User: The target is a putative ScnA-like protein from Pseudomonadota. Its site combines residues near both ends of the chain with nearby loops and helical segments, and the binder is a nanobody.

Target sequence: MPLFHAGERIRVLDLGKAGHVRIPAYVRGHVGTVVQFCGVFLNPEDLAIGNAGGCVVGCYRVEFLQTDLWTDYSEYPDDTLVTEIYEHWMEPAHG

Starting nanobody: EVQLVESGGGLVQAGGSLRLSCAASGFKSSYLRTYWYRQAPGKEREWVAAIFSNGFTNYADSVKGRFTISRDNSKNTVYLQMNSLKPEDTAVYYCNVNEYYSGGRINSYWGQGTQVTVSS

Modelled complex:
């Protein structure tokens, strides 16, 4: 049973900018909609430093409105971007 | 030193209620996420509920509407209120606290578990 399900709104956390991280900077702090659970993987930040004994984390495809990501985006107001976000960078967004 | 102590398990009749406690201290990060998991004999451990650092919660479908996870910051304790219990809820319940660090690193801590037995 995944932690998040399709249709759920989530905010991308900012867990710090130093080091190698598997999260695009332009989505941090933004809210998106979960499209699909992709499975579980070893934490990529642990793997980047050679630690194969780290936690297993879920990976999700998350959809963002382009108008939410870019101040002057006006091409297509409903246009979206989908990217993979790992579970530890995610929290529920509404409340 | 991180300390994590579960309590509140026991034997209860179907339809009854129990409240589990997970007292947890000694963490250095402000980004904590607490999960309850359960494992019945011969089955894989399954996720039950989560409470996020911002106070929001998520639940497995099998317990939604019956179980409530909550946090009392003054006692450093996370609770699982289990109502309308069914024999299928019989399991060892584990508290899991994940501590999140800059750069996406995670430390994961598990309690030793507390037995919940629901009789028909």
């Amino acid at each position: 049973m995944p932690l998040f399900h399709a249709g759920e709104r989530i905010r991308v956390l900012d867990l710090g900018k130093a080091g190698h991280v598997r999260i695009p900077a332009y989505v941090r702090g933004h809210v998106g909609t979960v499209v699909q659970f992709c499975g579980v993987f070893l934490n990529p930040e642990d793997l980047a430093i050679g630690n194969a004994g780290g936690c297993v984390v879920g990976c999700y495809r998350v959809e963002f409105l382009q108008t939410d990501l870019w101040t002057d985006y006006s091409e297509y107001p409903d246009d979206t971007l989908v990217t993979e976000i790992y579970e530890h960078w995610m929290e529920p967004a509404h409340g | 030193e991180v300390q994590l102590v579960e309590s509140g398990g026991g034997l209860v009749q179907a339809g009854g209620s129990l409240r589990l406690s997970c007292a947890a201290s000694g963490f250095k990060s402000s980004y904590l996420r607490t999960y309850w998991y359960r494992q019945a004999p011969g089955k894989e451990r399954e996720w039950v509920a989560a409470i996020f650092s911002n106070g929001f919660t998520n639940y497995a479908d099998s317990v939604k509407g019956r179980f409530t996870i909550s946090r009392d910051n003054s006692k450093n304790t996370v609770y699982l209120q289990m109502n309308s219990l069914k024999p299928e809820d019989t399991a060892v319940y584990y508290c899991n606290v994940n501590e999140y660090y800059s750069g996406g690193r995670i430390n994961s801590y598990w309690g030793q578990g507390t037995q919940v037995t629901v009789s028909s």

How should I read the comparisons?

Advisor: Every structure and outcome here is a computed prediction, and none comes from an assay. Each mutant is compared with the parent sequence, meaning the best design so far. Residues are numbered sequentially along each chain, not by an antibody scheme.

User: What does Phe56Tyr do in the binder's CDR2 loop?

Advisor: The predicted effect is strongly negative. Either ring lies against target Pro92, Ala93 and His94, but elsewhere binder Tyr35 loses its hydrogen bond to target Glu87, and binder Trp47 loses contact with target Pro2. The added hydroxyl may shift how the nanobody sits.

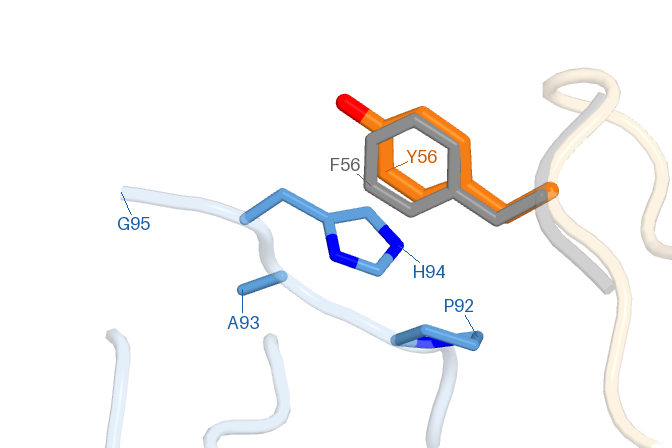
Phe56Tyr near target Pro92, Ala93 and His94, with the old side chain gray, the new one orange and target residues blue. Here and below, any dashes link polar atoms that lie close in one sampled model; the text follows the consensus of the predictions, so the two can differ.

User: And Asn58Trp, in the same loop?

Advisor: This mutant scores far below the parent sequence. Binder Asn58 hydrogen-bonds to target Glu8 and the backbone of target Leu3, whereas the mutant cannot be placed reliably. A bulky indole probably suits this polar spot poorly.

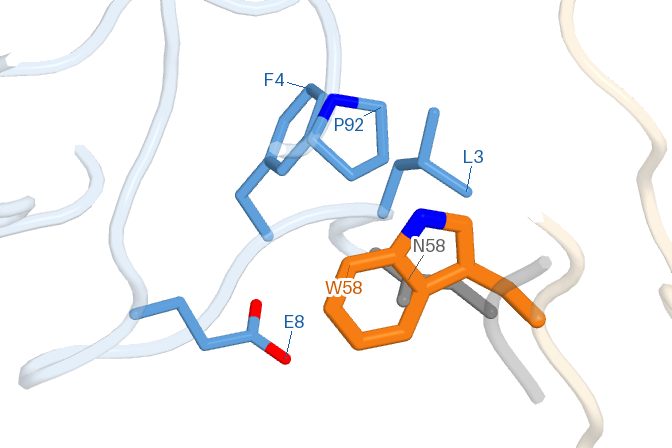
Asn58Trp beside target Leu3, Phe4, Glu8 and Pro92.

User: How does Arg33Ser in CDR1 fare?

Advisor: It is predicted to destabilize the complex greatly. Binder Arg33 donates hydrogen bonds to the target backbone at Glu87 and Met90. Serine is presumably too short to reach, though there is no dependable model of its contacts.

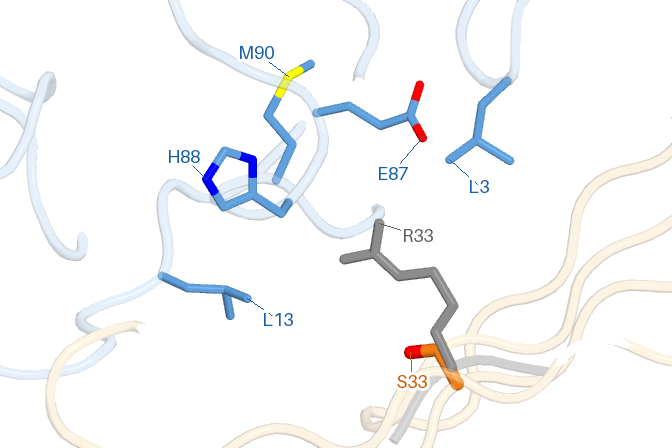
Arg33Ser overlaid on the parent's pose, with target Glu87, His88 and Met90.

User: What about Phe56Ser?

Advisor: The predicted effect is roughly neutral, so the parent sequence stays. Serine still touches target Pro92 but gives up Ala93 and His94, and binder Asn54 loses its hydrogen bond to the Pro92 backbone. The ring's broader contact appears dispensable.

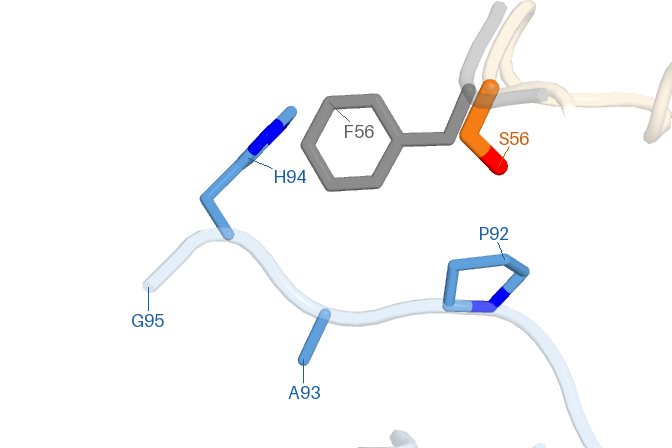
Phe56Ser alongside target Pro92, Ala93 and His94.

User: What happens with Gly104Ser in CDR3?

Advisor: That swap is computed to be highly unfavorable. The backbone of binder Gly104 hydrogen-bonds to target Asn43 and His88, and with serine no trustworthy arrangement emerges. Those bonds may require a close approach or a backbone shape that is difficult with a side chain present.

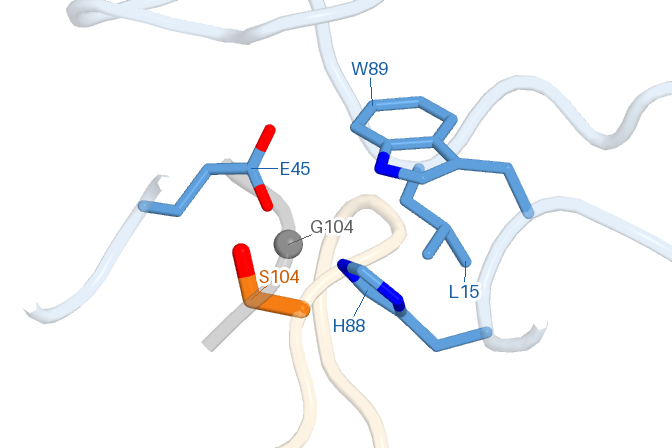
Gly104Ser overlaid on the parent's pose, with target Leu15, Glu45, His88 and Trp89.

User: And Tyr101Leu, also in CDR3?

Advisor: It scores above the parent sequence and is carried forward. Both tyrosine and leucine only graze target Leu15, so the contacts do not explain the gain.

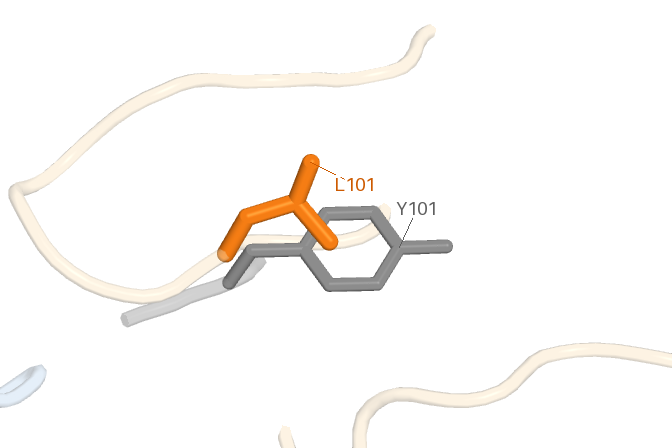
Tyr101Leu, with no target residue close enough to be drawn.

User: How does Ile106Val compare?

Advisor: The predicted effect is negative. In the new parent, binder Ile106 in CDR3 rests against target Asn43, Cys55 and His88, while valine keeps only the latter two. With one carbon fewer, it probably fills this patch less completely.

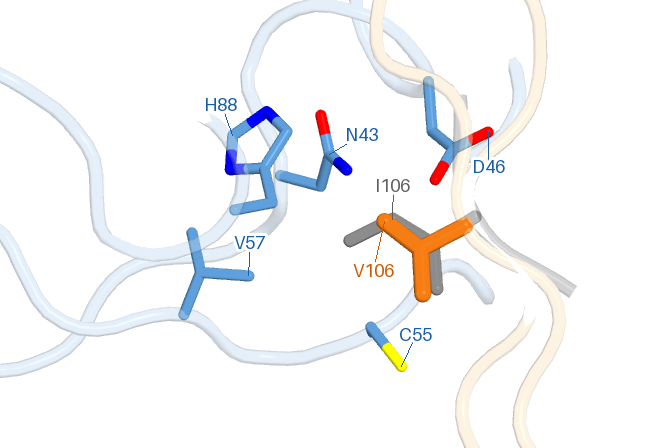
Ile106Val among target Asn43, Cys55 and His88.

User: What does Arg33Lys do?

Advisor: This mutant scores far below the parent sequence. Lysine keeps the positive charge and still hydrogen-bonds to the target backbone at Glu87 and Met90, so the contacts alone give no explanation. Taken with the serine result, this suggests that both reach and shape matter: arginine's flat guanidinium group can address several carbonyls in a geometry that a single amine may not match.

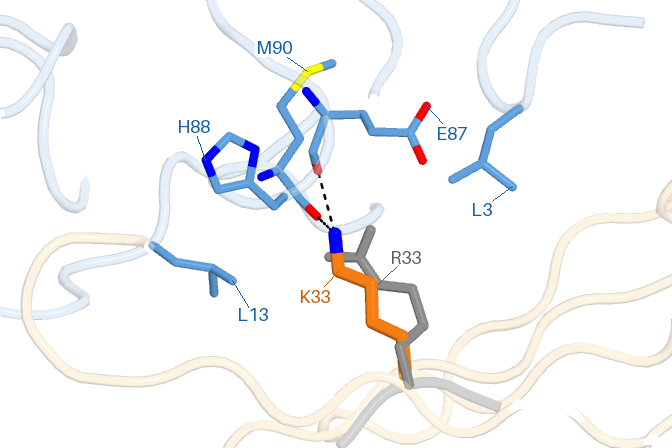
Arg33Lys near target Glu87, His88 and Met90.

User: What about Phe52Pro in CDR2?

Advisor: It is predicted to destabilize the complex severely. Binder Phe52 bridges both ends of the target chain, touching Leu3, Phe4, Glu91 and Pro92, while the mutant's placement is uncertain. Proline removes that broad nonpolar surface and may also distort the binder's backbone.

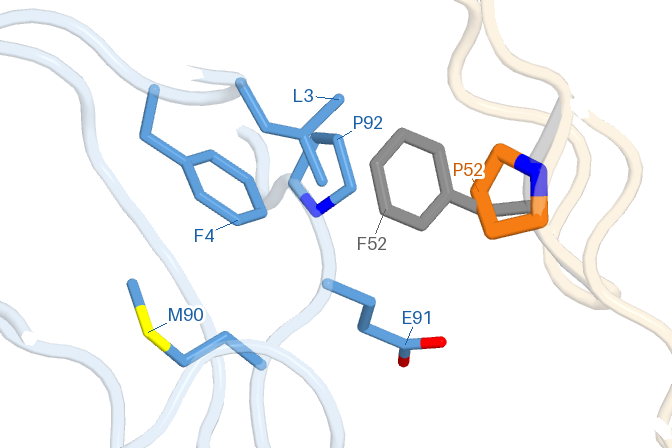
Phe52Pro overlaid on the parent's pose, with target Leu3, Phe4, Glu91 and Pro92.

User: And nearby Asn54Leu?

Advisor: The swap is computed to be very unfavorable. Binder Asn54 lies against target Glu91 and hydrogen-bonds to it and to the Pro92 backbone. Leucine still touches Glu91 but makes neither bond, which is a likely cost beside a carboxylate. Elsewhere, binder Tyr31 leaves target Leu13, and binder Tyr35 and Trp47 lose their hydrogen bonds to target Glu87 and the Met1 backbone, respectively.

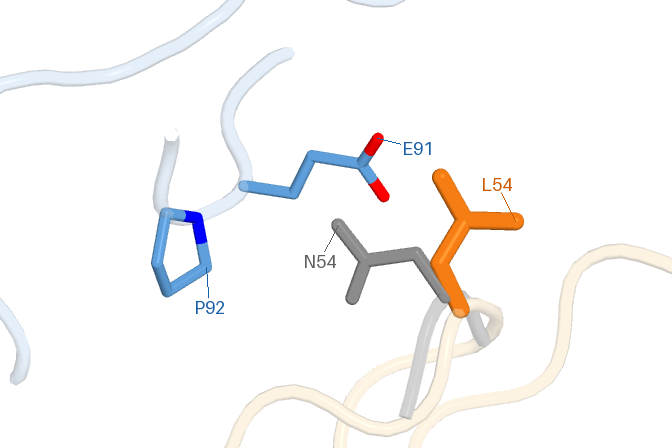
Asn54Leu beside target Glu91 and Pro92.

User: How does Arg105Tyr in CDR3 fare?

Advisor: It scores about level with the parent sequence and is not adopted. Binder Arg105 contacts target Asp46 and Ile49. Tyrosine keeps both and adds Glu45, while binder Ile106 loses touch with target Asn43, with no evident net benefit.

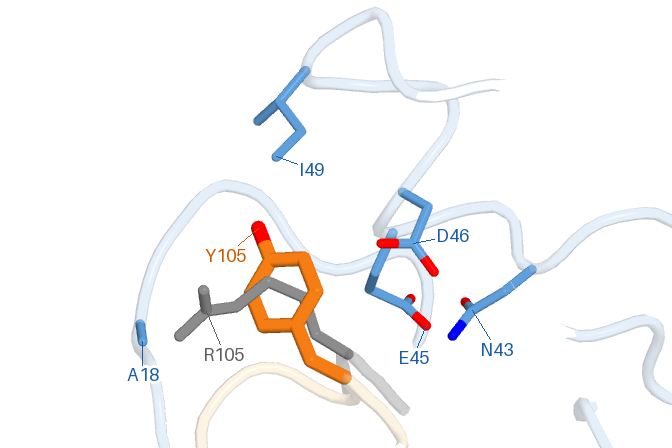
Arg105Tyr near target Asn43, Glu45, Asp46 and Ile49.

User: And Arg105Ala?

Advisor: The predicted effect is again about neutral, and arginine stays. Alanine merely brushes target Asn43, Glu45, Asp46 and Ile49. Since charged, aromatic and tiny side chains fare alike, this position probably contributes little, despite the acidic residues nearby.

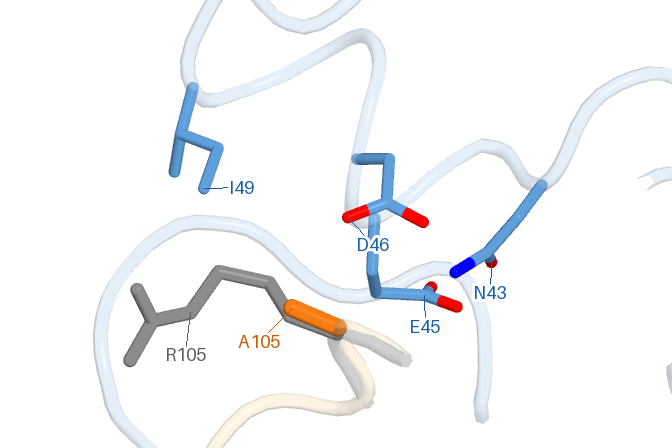
Arg105Ala with target Asn43, Glu45, Asp46 and Ile49.

User: What does Phe56Ser do now that the parent carries Leu101?

Advisor: It is computed to make little difference and is not kept. Serine again touches target Pro92 but not Ala93 or His94, this time with no loss elsewhere. That supports the idea that an aromatic ring is optional here.

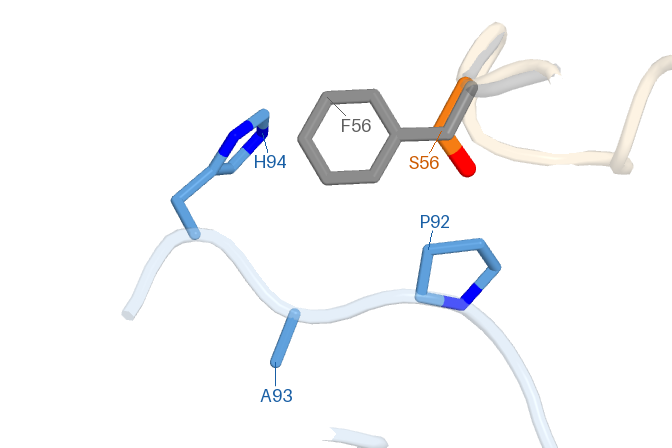
Phe56Ser next to target Pro92, Ala93 and His94.

User: What about Phe56Pro?

Advisor: This mutant scores below the parent sequence. Like serine, proline retains only target Pro92. In addition, binder Asn54 loses both its packing against target Glu91 and its hydrogen bond to the Pro92 backbone. The first serine mutant lost that bond without a clear penalty, so the cost may come from proline's rigid ring reshaping the loop more broadly.

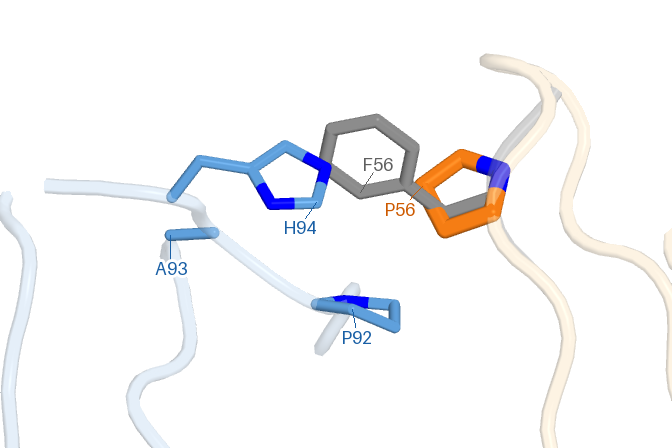
Phe56Pro beside target Pro92, Ala93 and His94.

User: And Phe56Leu?

Advisor: It is predicted to stabilize the complex, and it joins Tyr101Leu in the parent sequence. Leucine rests on target Pro92 and His94, giving up Ala93. A medium-sized nonpolar side chain may cover more of this patch than serine, fit more easily than either aromatic ring, and spare the loop proline's constraint.

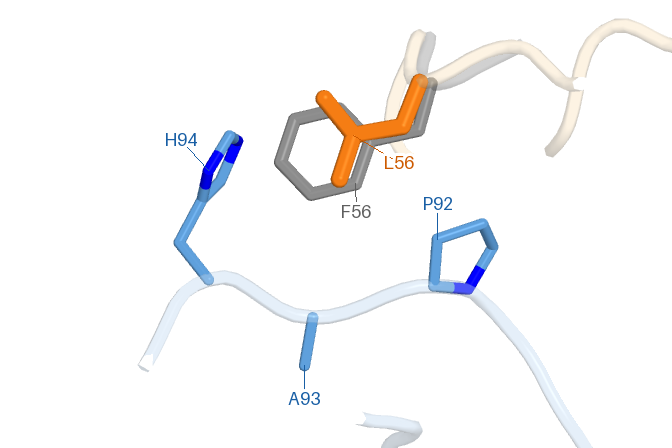
Phe56Leu alongside target Pro92, Ala93 and His94.

User: How does Asn58Gln compare?

Advisor: The two score about the same, so asparagine remains. Glutamine keeps the hydrogen bond to target Glu8, and leans on target Leu3 instead of bonding to its backbone. Contact with target Met1 passes from binder Asp61 to Ala60. A slightly longer amide seems to be accommodated where tryptophan is not.

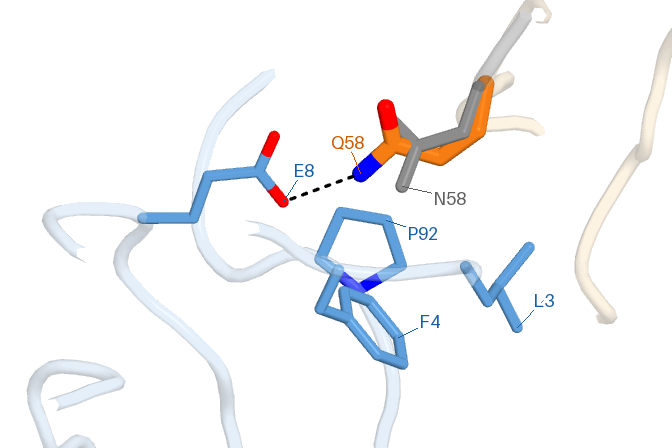
Asn58Gln near target Leu3, Phe4, Glu8 and Pro92.

User: What does Phe52Pro do with Leu56 in place?

Advisor: The predicted effect is once more strongly negative. The parent's ring sits against target Leu3, Phe4, Glu91 and Pro92, and the mutant again lacks a reliable bound arrangement. With proline the only replacement examined, loss of the ring cannot be separated from backbone strain.

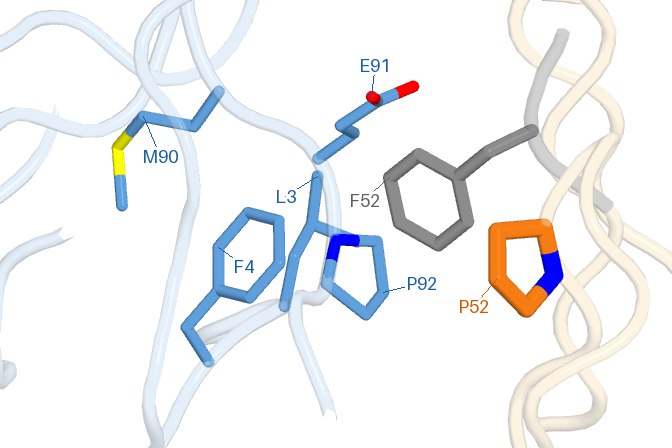
Phe52Pro among target Leu3, Phe4, Glu91 and Pro92.

User: And Asn54Tyr?

Advisor: It scores far below the parent sequence. Tyrosine touches target Leu13 and Glu91, and its backbone hydrogen-bonds to Glu91, as does binder Ser53. However, asparagine's side-chain bonds to Glu91 and the Pro92 backbone are gone. Target Met1 also loses its backbone bond to binder Trp47 and its contact with binder Asp61, while binder Arg105 leaves target Ile49. As with leucine, replacing the small amide seems to unsettle distant parts of the interface, and the new local contacts do not compensate.

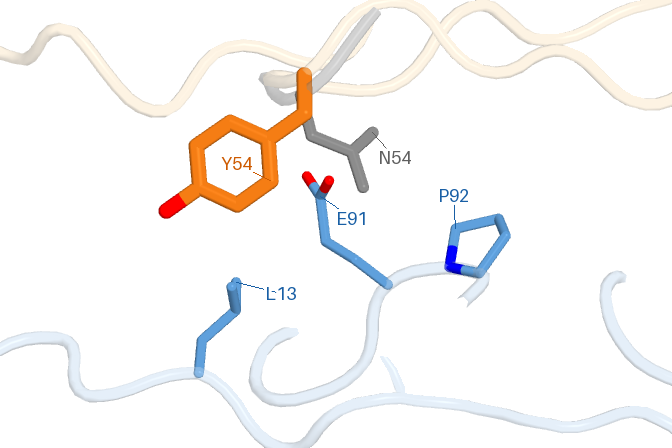
Asn54Tyr beside target Leu13, Glu91 and Pro92.

User: Which design comes out best overall?

Advisor: The one carrying Tyr101Leu and Phe56Leu. It scores above the starting nanobody, and its interface is predicted with moderate confidence.

Final nanobody: EVQLVESGGGLVQAGGSLRLSCAASGFKSSYLRTYWYRQAPGKEREWVAAIFSNGLTNYADSVKGRFTISRDNSKNTVYLQMNSLKPEDTAVYYCNVNEYLSGGRINSYWGQGTQVTVSS

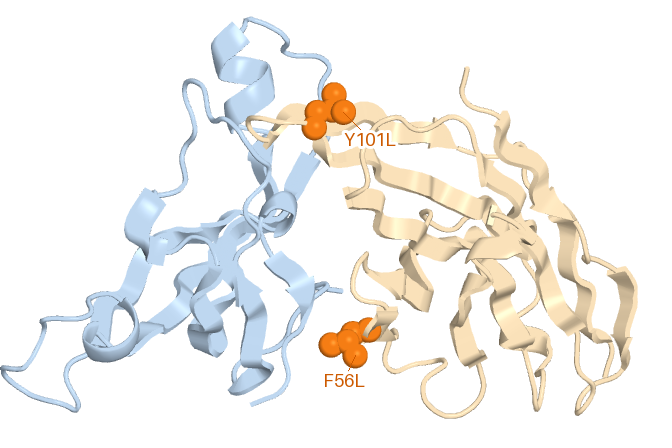
The whole final complex, with the target pale blue, the binder pale orange and the changed side chains, Leu56 and Leu101, as orange spheres.

User: So what does this target want from a binder?

Advisor: The predictions favor precise hydrogen bonding around a nonpolar center. On the binder, that means arginine at 33 for the target backbone at Glu87 and Met90, asparagine at 54 for target Glu91 and Pro92, and an amide, asparagine or glutamine, at 58 for target Glu8. They also favor keeping binder Phe52 across the target's two terminal segments, with binder Gly104 and Ile106 next to target Asn43 and His88. Binder Tyr31, Tyr35, Trp47, Asp61 and Tyr100 make modelled contacts too, but no swap tests their importance.

Leucine is preferred at binder position 56, against target Pro92 and His94, and at 101, where the reason is unclear. Position 105 accepts quite different side chains. The predictions argue against proline at 52 or 56, tyrosine at 56, leucine or tyrosine at 54, tryptophan at 58, and serine at 33 or 104. Even the conservative swaps Arg33Lys and Ile106Val are computed to be unfavorable, which suggests that these positions need a particular shape as well as the appropriate charge or nonpolar character.